The target is bacterial 6,7-dimethyl-8-ribityllumazine synthase.

Target sequence: MATYQGDLSGQGLHIGIVVARFNEFVTSHLLAGARDALLRHGVAEGDIDVAWVPGSFEVPWAARRLAASGRYDAIVCLGCLIRGATSHYDLIAAEAARGIGAVGQESGVPAIFGVVTAESIEQAIERAGTKQGNKGADAAVSAIEMANLSRALEGRGRRRRRPPAPPAGPPPTQ

Starting minibinder sequence: GYSIESIANATGEENPEENRQVVEYFIRTVRREGREAFEEFKRMLERAEGYWRRFNELLLAALEEIVR

Predicted starting complex, target first:
């Protein structure tokens, strides 16, 4: 039986972060939590890039651009939607979820859904670094795990070799 | 000391209603729950950078007055 699991070491990983400006008090604290978690897990500060977008509707577009660049091992997607404060709440939340999911599936680069969807400003703040933890930090840890899982699955999927340097370069099958 | 409106307007006046709701939440919660809530909020609020740094500094000062 083979078990694949991404570890939580961020060493050597490059992480892109997309953060929506709408509800910026909340999203700035989600970003702070994400950066803190990445650093505590060993991601180098210079290997974290941040792209700001106007709102959660634009997050999948930017995430797709970062994923397609080939520069990142995973993408963290941060935003905040509050029912009653955000017109078209259900529509934007659904598109953010669908779009972020599509980025990961289409690109092969993990894209982590770290968009807070809340019933009130109180509930959103509680998920941005107080009573309910920090959803940005949680997303960052998930990004590390998924980046490392992706590398483990790719190494396994390279049949037939993982030898020392073969005469013509790369690998065998494993 | 500090009024909800003065803190909400401290970083500029874009979205003052959202800022007011944020300030109201923190003040209400610290008044209700005391120093334990203040210490938790301090850890959160000290992480901000950019424009939110000044807003958070004023907010923390107001919350600190409530617990002392």
């Amino acid at each position: 039986m083979a078990t694949y699991q991404g570890d939580l070491s961020g060493q050597g990983l490059h992480i892109g972060i997309v953060v929506a400006r709408f509800n910026e008090f909340v999203t700035s604290h989600l970003l702070a939590g994400a950066r803190d978690a990445l650093l505590r897990h060993g991601v180098a500060e210079g290997d974290i890039d941040v792209a700001w977008v106007p709102g959660s509707f634009e997050v999948p577009w930017a995430a797709r651009r970062l994923a397609a660049s080939g520069r990142y091992d995973a993408i963290v997607c941060l935003g905040c939607l509050i029912r009653g404060a955000t017109s078209h709440y259900d529509l934007i939340a659904a598109e953010a979820a669908r779009g972020i999911g599509a980025v990961g599936q289409e690109s092969g680069v993990p894209a982590i859904f770290g968009v807070v969807t809340a019933e009130s400003i109180e509930q959103a703040i509680e998920r941005a670094g107080t009573k309910q933890g920090n959803k940005g930090a949680d997303a960052a840890v998930s990004a590390i795990e998924m980046a490392n899982l992706s590398r483990a699955l790719e190494g396994r999927g390279r049949r037939r070799r993982r030898p020392p340097a073969p005469p013509a370069g790369p690998p065998p099958t494993q | 000391g500090y009024s909800i409106e003065s803190i909400a307007n401290a970083t500029g006046e874009e979205n003052p209603e959202e800022n007011r709701q944020v300030v109201e939440y923190f003040i209400r919660t610290v008044r209700r729950e005391g120093r334990e809530a203040f210490e938790e909020f301090k850890r959160m609020l000290e992480r901000a950078e950019g424009y939110w740094r000044r807003f958070n500094e004023l907010l923390l000062a107001a919350l600190e007055e409530i617990v002392r």

All structures and binding effects described here are computed, and experiments might show something different.

The first candidate carries L45K, in the binder's third helix, where the leucine rests against target F25. Predicted affinity falls, and the starting design remains the incumbent, the best design so far. The variant cannot be placed reliably on the target. A likely reason is that a charged lysine is a poor replacement for a hydrocarbon side chain in a nonpolar contact.

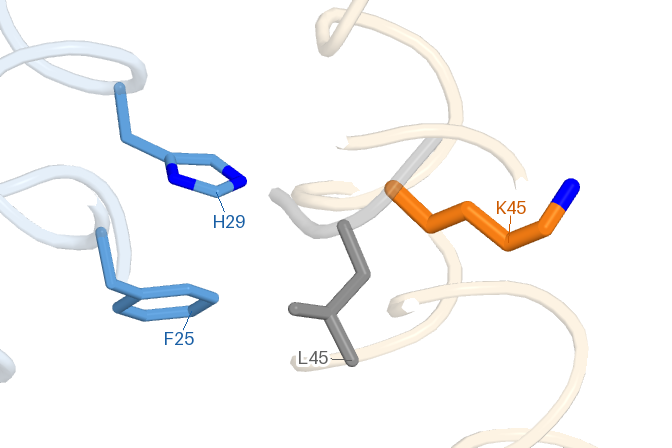
Binder substitution L45K is shown near target F25 and H29, with the old side chain in gray, the new one in orange and target residues in blue. Only one of the repeated predictions is pictured each time, with dashes for its possible hydrogen bonds; the discussion ignores those that don't recur across predictions.

The next candidate combines Q21E, R28E, R47N and W52Q. In the incumbent, binder Q21 grazes target I121, R28 has no steady partner, R47 forms a salt bridge with target D36, and W52 lies against target E24 and F25, donating a hydrogen bond to E24. Predicted affinity is essentially unchanged, and the substitutions are not kept. The new E21 sits more firmly on target I121, Q52 meets target F25, S28 and H29, and N47 only brushes target H29 and A32. Either the lost salt bridge and hydrogen bond contribute little, or the other changes offset them.

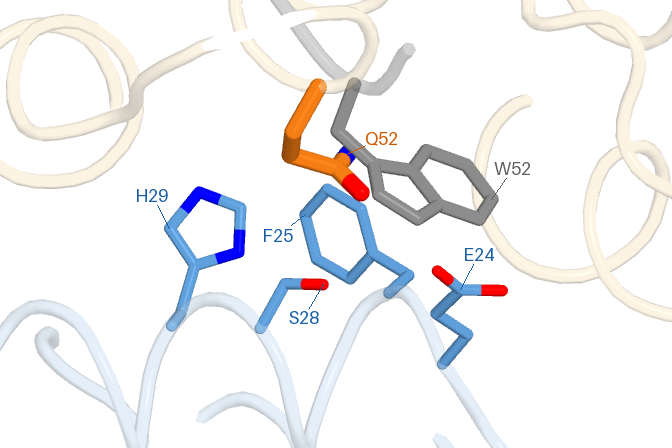
Binder substitution W52Q is shown with target E24, F25, S28 and H29.

Q21I, Y25R, E33Y and F55V are tried together. Besides the light touch of Q21 on target I121, the original residues supply contacts from Y25 to target E122 and I125, a salt bridge from E33 to target K131, and an aromatic contact from F55 to target F25. This candidate underperforms badly in silico. No dependable bound arrangement emerges. Removing two aromatic rings from the interface is a plausible cause, though no single substitution can be blamed.

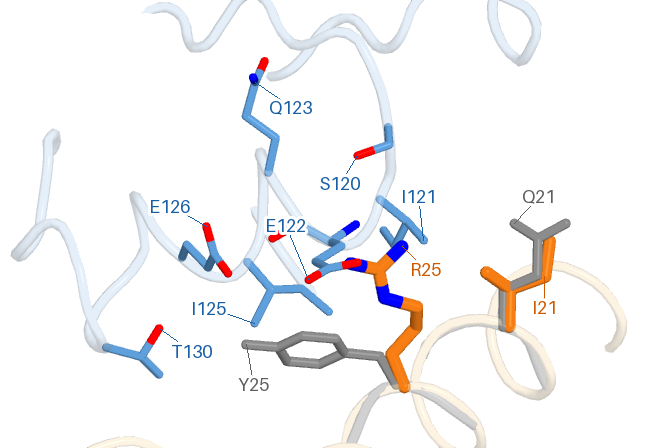
Binder substitutions Y25R and Q21I are laid onto the earlier design's pose, beside target S120, I121, E122, Q123, I125, E126 and T130.

E18L alters a glutamate in the binder's second helix that just reaches target N23. The modelled interface neither improves nor deteriorates, so the incumbent stands. Leucine makes fuller contact with N23, but a nonpolar side chain cannot hydrogen-bond to that amide, which may be why the closer fit earns nothing.

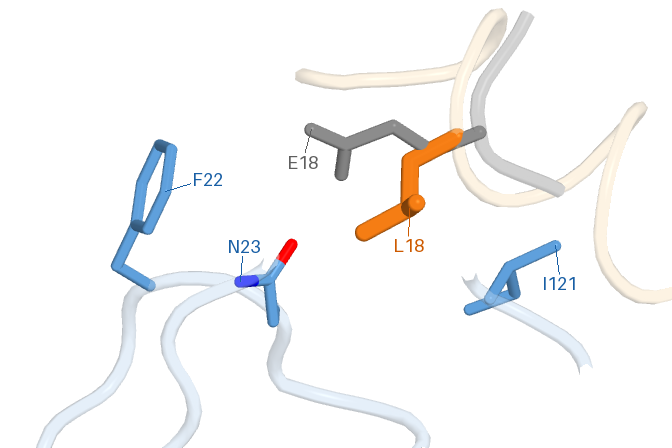
Binder substitution E18L is shown with target F22, N23 and I121.

Another candidate joins E18I, F38Y, R47N and W52M. Binder E18 skims target N23 and F38 makes no lasting contact, while R47 pairs with target D36 and W52 engages target E24 and F25. In silico it performs on a par with the incumbent, which is retained. Binder I18 lightly touches target N23 and I121, Y38 stays uninvolved, and N47 grazes target A32. M52 preserves the contacts with E24 and F25 without the hydrogen bond. Once again, that bond and the D36 salt bridge appear dispensable.

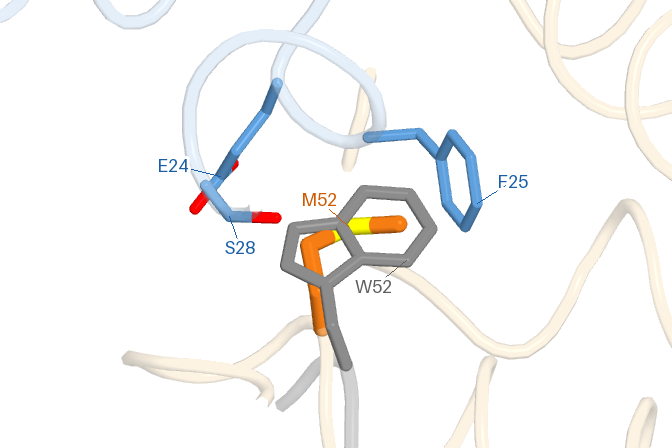
Binder substitution W52M is shown with target E24, F25 and S28.

V22L, Y25M, E40T and M44L span the binder's second and third helices. V22 contacts target F25, I121 and I125, and Y25 contacts target E122 and I125. E40 lies against target T130 and K131, hydrogen-bonding to the latter's backbone, and M44 nestles among target F25, H29, I125, A128, G129 and T130. The set is predicted to weaken binding greatly. The binder's position becomes uncertain, perhaps because even conservative changes of shape disrupt a closely fitted surface.

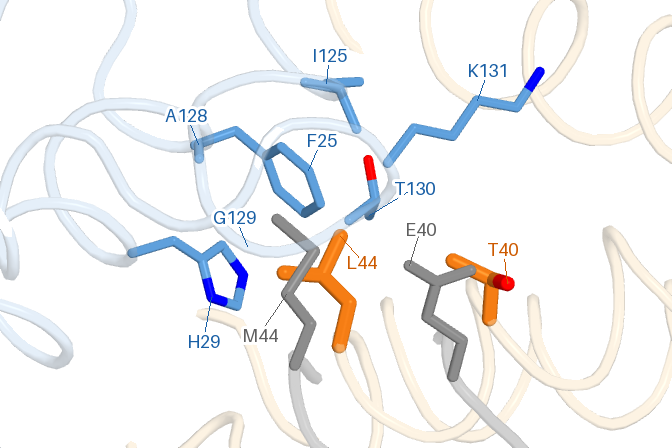
Binder substitutions M44L and E40T are shown with target F25, H29, I125 and A128 through K131.

The following candidate brings together E18D, F26Y, L45K and R47K. Binder E18 borders target N23, F26 leans on target F25 and I125, L45 also meets F25, and R47 pairs with target D36. Predicted affinity falls steeply, leaving no trustworthy complex to inspect. L45K was already unfavorable alone and probably contributes. A tyrosine hydroxyl in the nonpolar surroundings of position 26 could add to the cost, but its effect is not isolated.

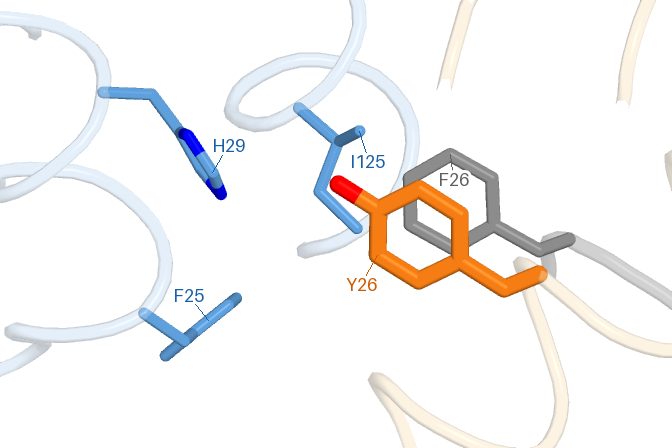
Binder substitution F26Y is shown with target F25, H29 and I125.

M44L is now tested alone, replacing the methionine that lies between target F25, H29, I125 and the A128 to T130 loop. The candidate underperforms in silico, and its binding geometry is unresolved. Leucine is hydrophobic and similar in size, so the difficulty is probably shape: its shorter, branched chain may not follow the path of a flexible methionine. This could account for part of the earlier loss in the set containing M44L.

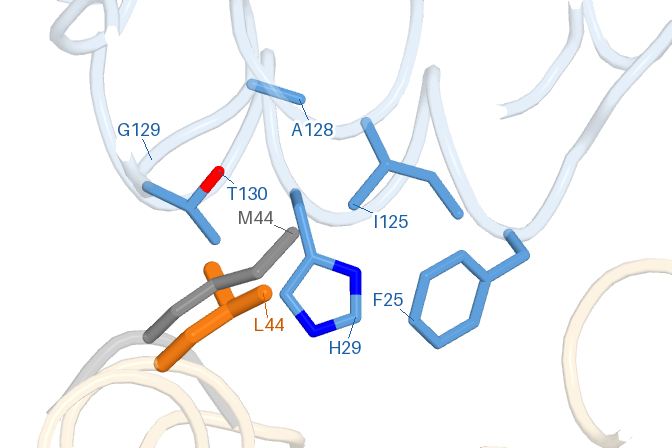
Binder substitution M44L is shown with target F25, H29, I125, A128, G129 and T130.

Y51R changes a residue in the loop before the binder's fourth helix, where tyrosine has no consistent contact with the target. The substitution is predicted to strengthen binding, and this candidate becomes the incumbent. R51 forms a salt bridge with target E24. Its length and positive charge seem to recruit an acidic neighbor of the hydrophobic patch, from a position that had no interaction to give up.

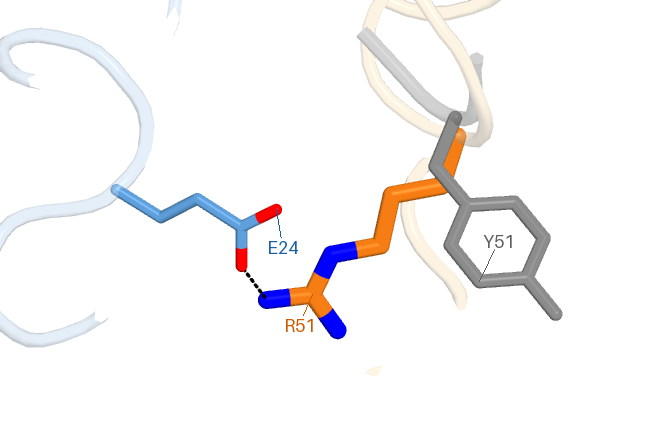
Binder substitution Y51R is shown with target E24.

With R51 carried forward, E18N replaces the glutamate at the fringe of target N23. Predicted affinity holds level, and the substitution is set aside. Asparagine makes the same glancing contact, suggesting that the negative charge at position 18 matters little in this setting.

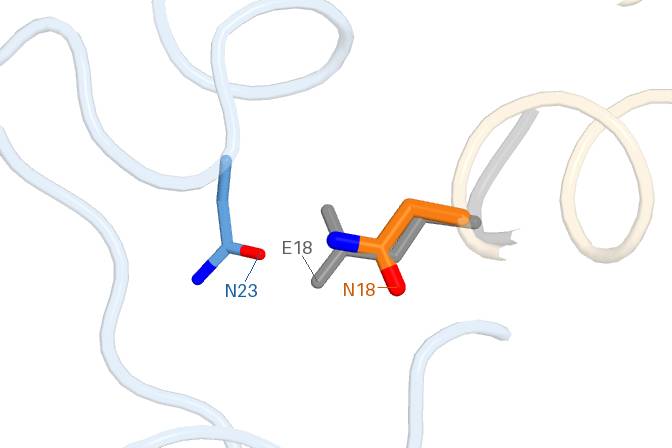
Binder substitution E18N is shown with target N23.

W52V removes an indole that, in this incumbent, touches target E24, F25 and S28 and hydrogen-bonds to E24. There is no appreciable change in predicted binding, so tryptophan stays. Valine still meets E24 and S28 but gives up F25 and the hydrogen bond, and elsewhere binder E40 loses touch with target T130. Position 52 evidently can do without a large aromatic ring.

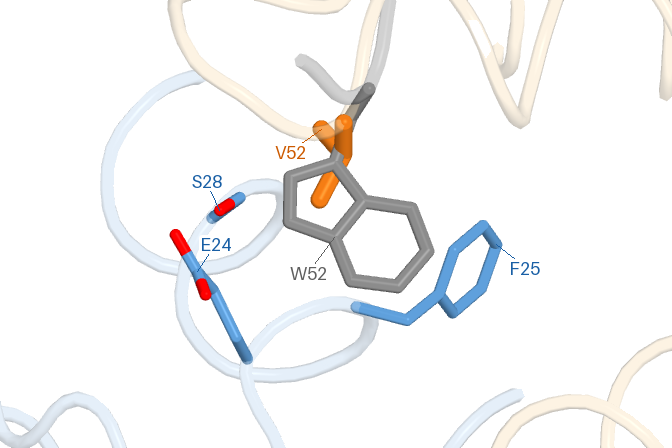
Binder substitution W52V is shown with target E24, F25 and S28.

M44W, R47L, R51Y and W52N come next. They replace the methionine lodged between target F25 and the A128 to T130 loop, the arginines paired with target D36 and E24, and the tryptophan over target E24, F25 and S28. The modelled interface deteriorates. W44 retains the methionine's partners and adds a hydrogen bond to the backbone of target A128. L47 only skims target A32, Y51 rests on target E24 and F25, and N52 has no steady partner. Both salt bridges disappear, as does the hydrogen bond from binder N56 to target H29. Reversing the favorable Y51R probably contributes, although the effects cannot be separated.

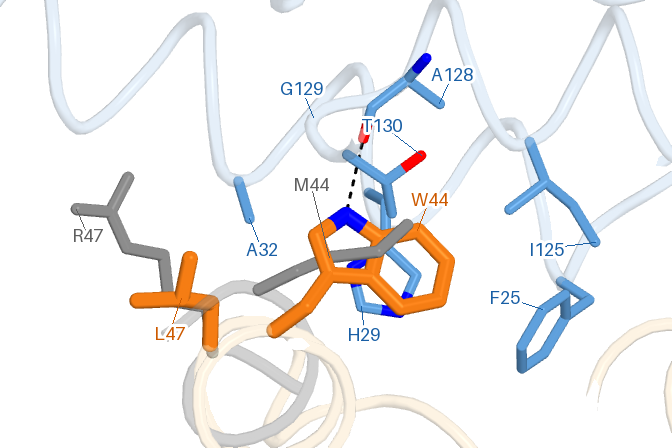
Binder substitutions M44W and R47L are shown with target F25, H29, A32, I125 and A128 through T130.

A further candidate carries F26L, E40Q, M44V and N56V. Binder F26 and M44 share target F25 and I125, M44 and E40 both reach target T130, and N56 hydrogen-bonds to target H29. A large fall in predicted affinity follows, with no well-defined placement of the binder. Shrinking two hydrophobic side chains may leave F25 and I125 poorly covered, and valine at position 44 is even shorter than the leucine that was unfavorable there.

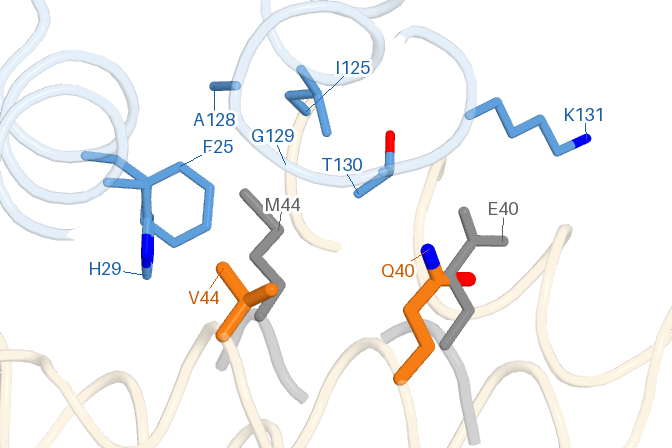
Binder substitutions M44V and E40Q are shown with target F25, H29, I125 and A128 through K131.

E18N and W52V return, accompanied by F26M and N56S. Beforehand, binder E18 grazes target N23, F26 contacts target F25 and I125, W52 covers target E24, F25 and S28, and N56 bonds to target H29. Predicted affinity rises sharply, and all four substitutions pass into the new incumbent. N18 now lies against target F22 and N23 and hydrogen-bonds to N23. M26 keeps the F25 contact, V52 meets E24 and S28, and S56 just reaches F25.

Other contacts shift as well. Binder Q21 and Y25 settle onto target I121 and R51 lies closer against target E24, while the contacts of binder F41 with target T130 and M44 with target G129 are lost, along with the salt bridge from R47 to target D36. Since E18N and W52V were each neutral alone, the gain presumably involves F26M, N56S or cooperation within the set. One reading is that four smaller side chains let the binder reseat itself toward target F22, N23 and I121.

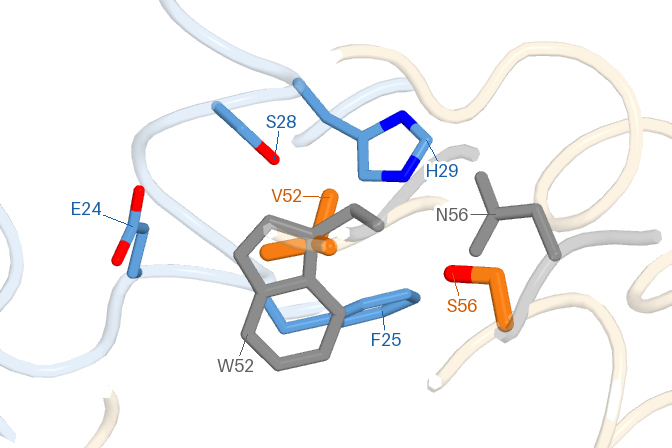
Binder substitutions W52V and N56S are shown with target E24, F25, S28 and H29.

On this background, a candidate introduces E14D, E40Y, V52I and F55V. Binder E14, in a loop, touches the like-charged target E24. E40 contacts target T130 and K131, V52 contacts target E24 and S28, and F55 rests on target F25. The modelled interface deteriorates markedly. Y40 keeps the same partners and I52 adds F25, but D14 and V55 have no steady contact, and binder N18 parts from target F22. Loss of the F55 ring is a reasonable suspect, as both candidates containing F55V fare very poorly, though neither isolates it.

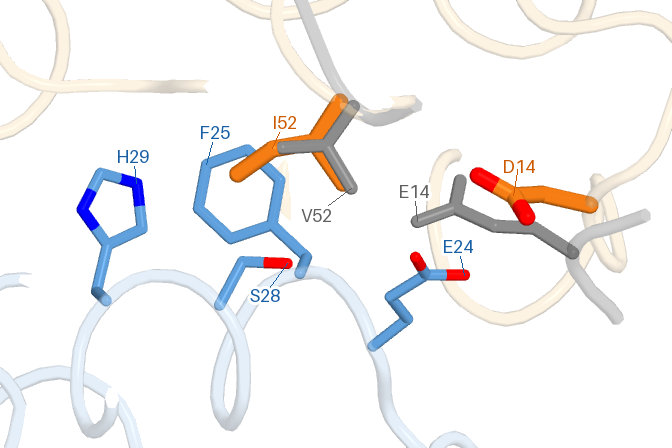
Binder substitutions V52I and E14D are shown with target E24, F25, S28 and H29.

E14D by itself shortens the acidic side chain that abuts target E24. The candidate roughly matches the incumbent in silico and is not adopted. Aspartate withdraws from E24 and lightly touches target R21, so any relief of repulsion appears small or is balanced by lost contact. The preceding loss therefore probably involves the other three substitutions.

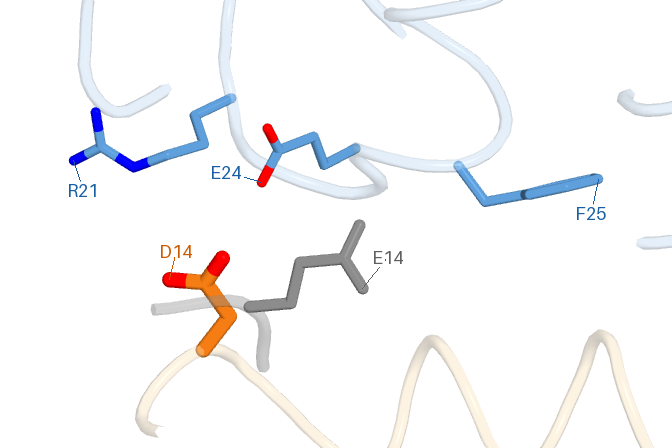
Binder substitution E14D is shown with target R21, E24 and F25.

M44W, also on its own, enlarges the residue that now contacts target F25, H29, I125, A128 and T130. It is predicted to weaken binding substantially. Tryptophan keeps all these partners, adds target G129 and hydrogen-bonds to the A128 backbone. However, binder N18 loses target F22 and binder M26 loses target F25. The bulky ring may prop the binder away from its preferred seat, so that a richer local contact comes at the expense of the wider fit.

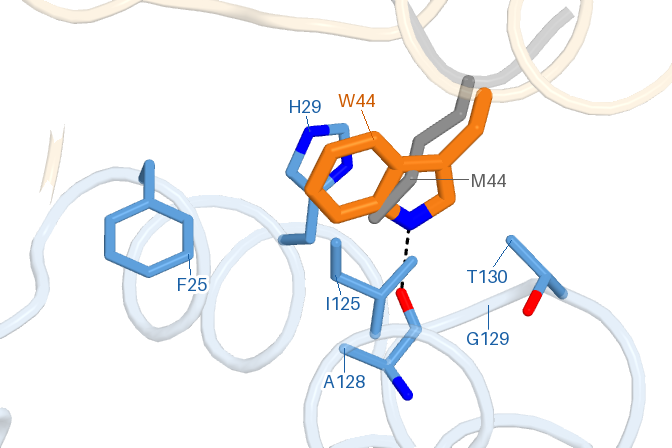
Binder substitution M44W is shown with target F25, H29, I125, A128, G129 and T130.

The best design overall carries E18N, F26M, Y51R, W52V and N56S. It far outperforms the starting design in silico, and its interface is modelled with confidence.

Final sequence: GYSIESIANATGEENPENNRQVVEYMIRTVRREGREAFEEFKRMLERAEGRVRRFSELLLAALEEIVR

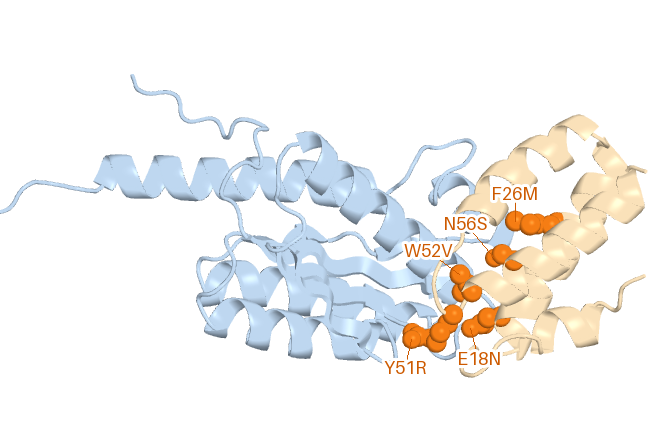
The whole final complex is shown with the target in pale blue, the binder in pale orange and the side chains that differ from the start as orange spheres.

For this target, the predictions favor a binder that surrounds F25 and the adjoining I121 and I125 with well-fitted nonpolar side chains. Binder V22, M26, M44, L45 and F55 converge on target F25, while Q21, V22 and Y25 cover the target helix bearing I121. Position 44 favors slender, flexible methionine over both leucine and tryptophan, and position 45 favors leucine over charged lysine. Keeping valine at 22 and aromatic rings at 25 and 55 also looks prudent, although that evidence comes only from combined substitutions.

Around this core, the predictions favor arginine at binder position 51 to pair with target E24. They also favor asparagine at 18, hydrogen-bonded to target N23, as part of a set with methionine at 26 and compact residues at 52 and 56. The salt bridge to target D36 and the hydrogen bonds from the original W52 and N56 appear expendable. The things to avoid are charge at position 45, branching or added bulk at position 44, and altering several of the core contacts on target F25 and I125 at once.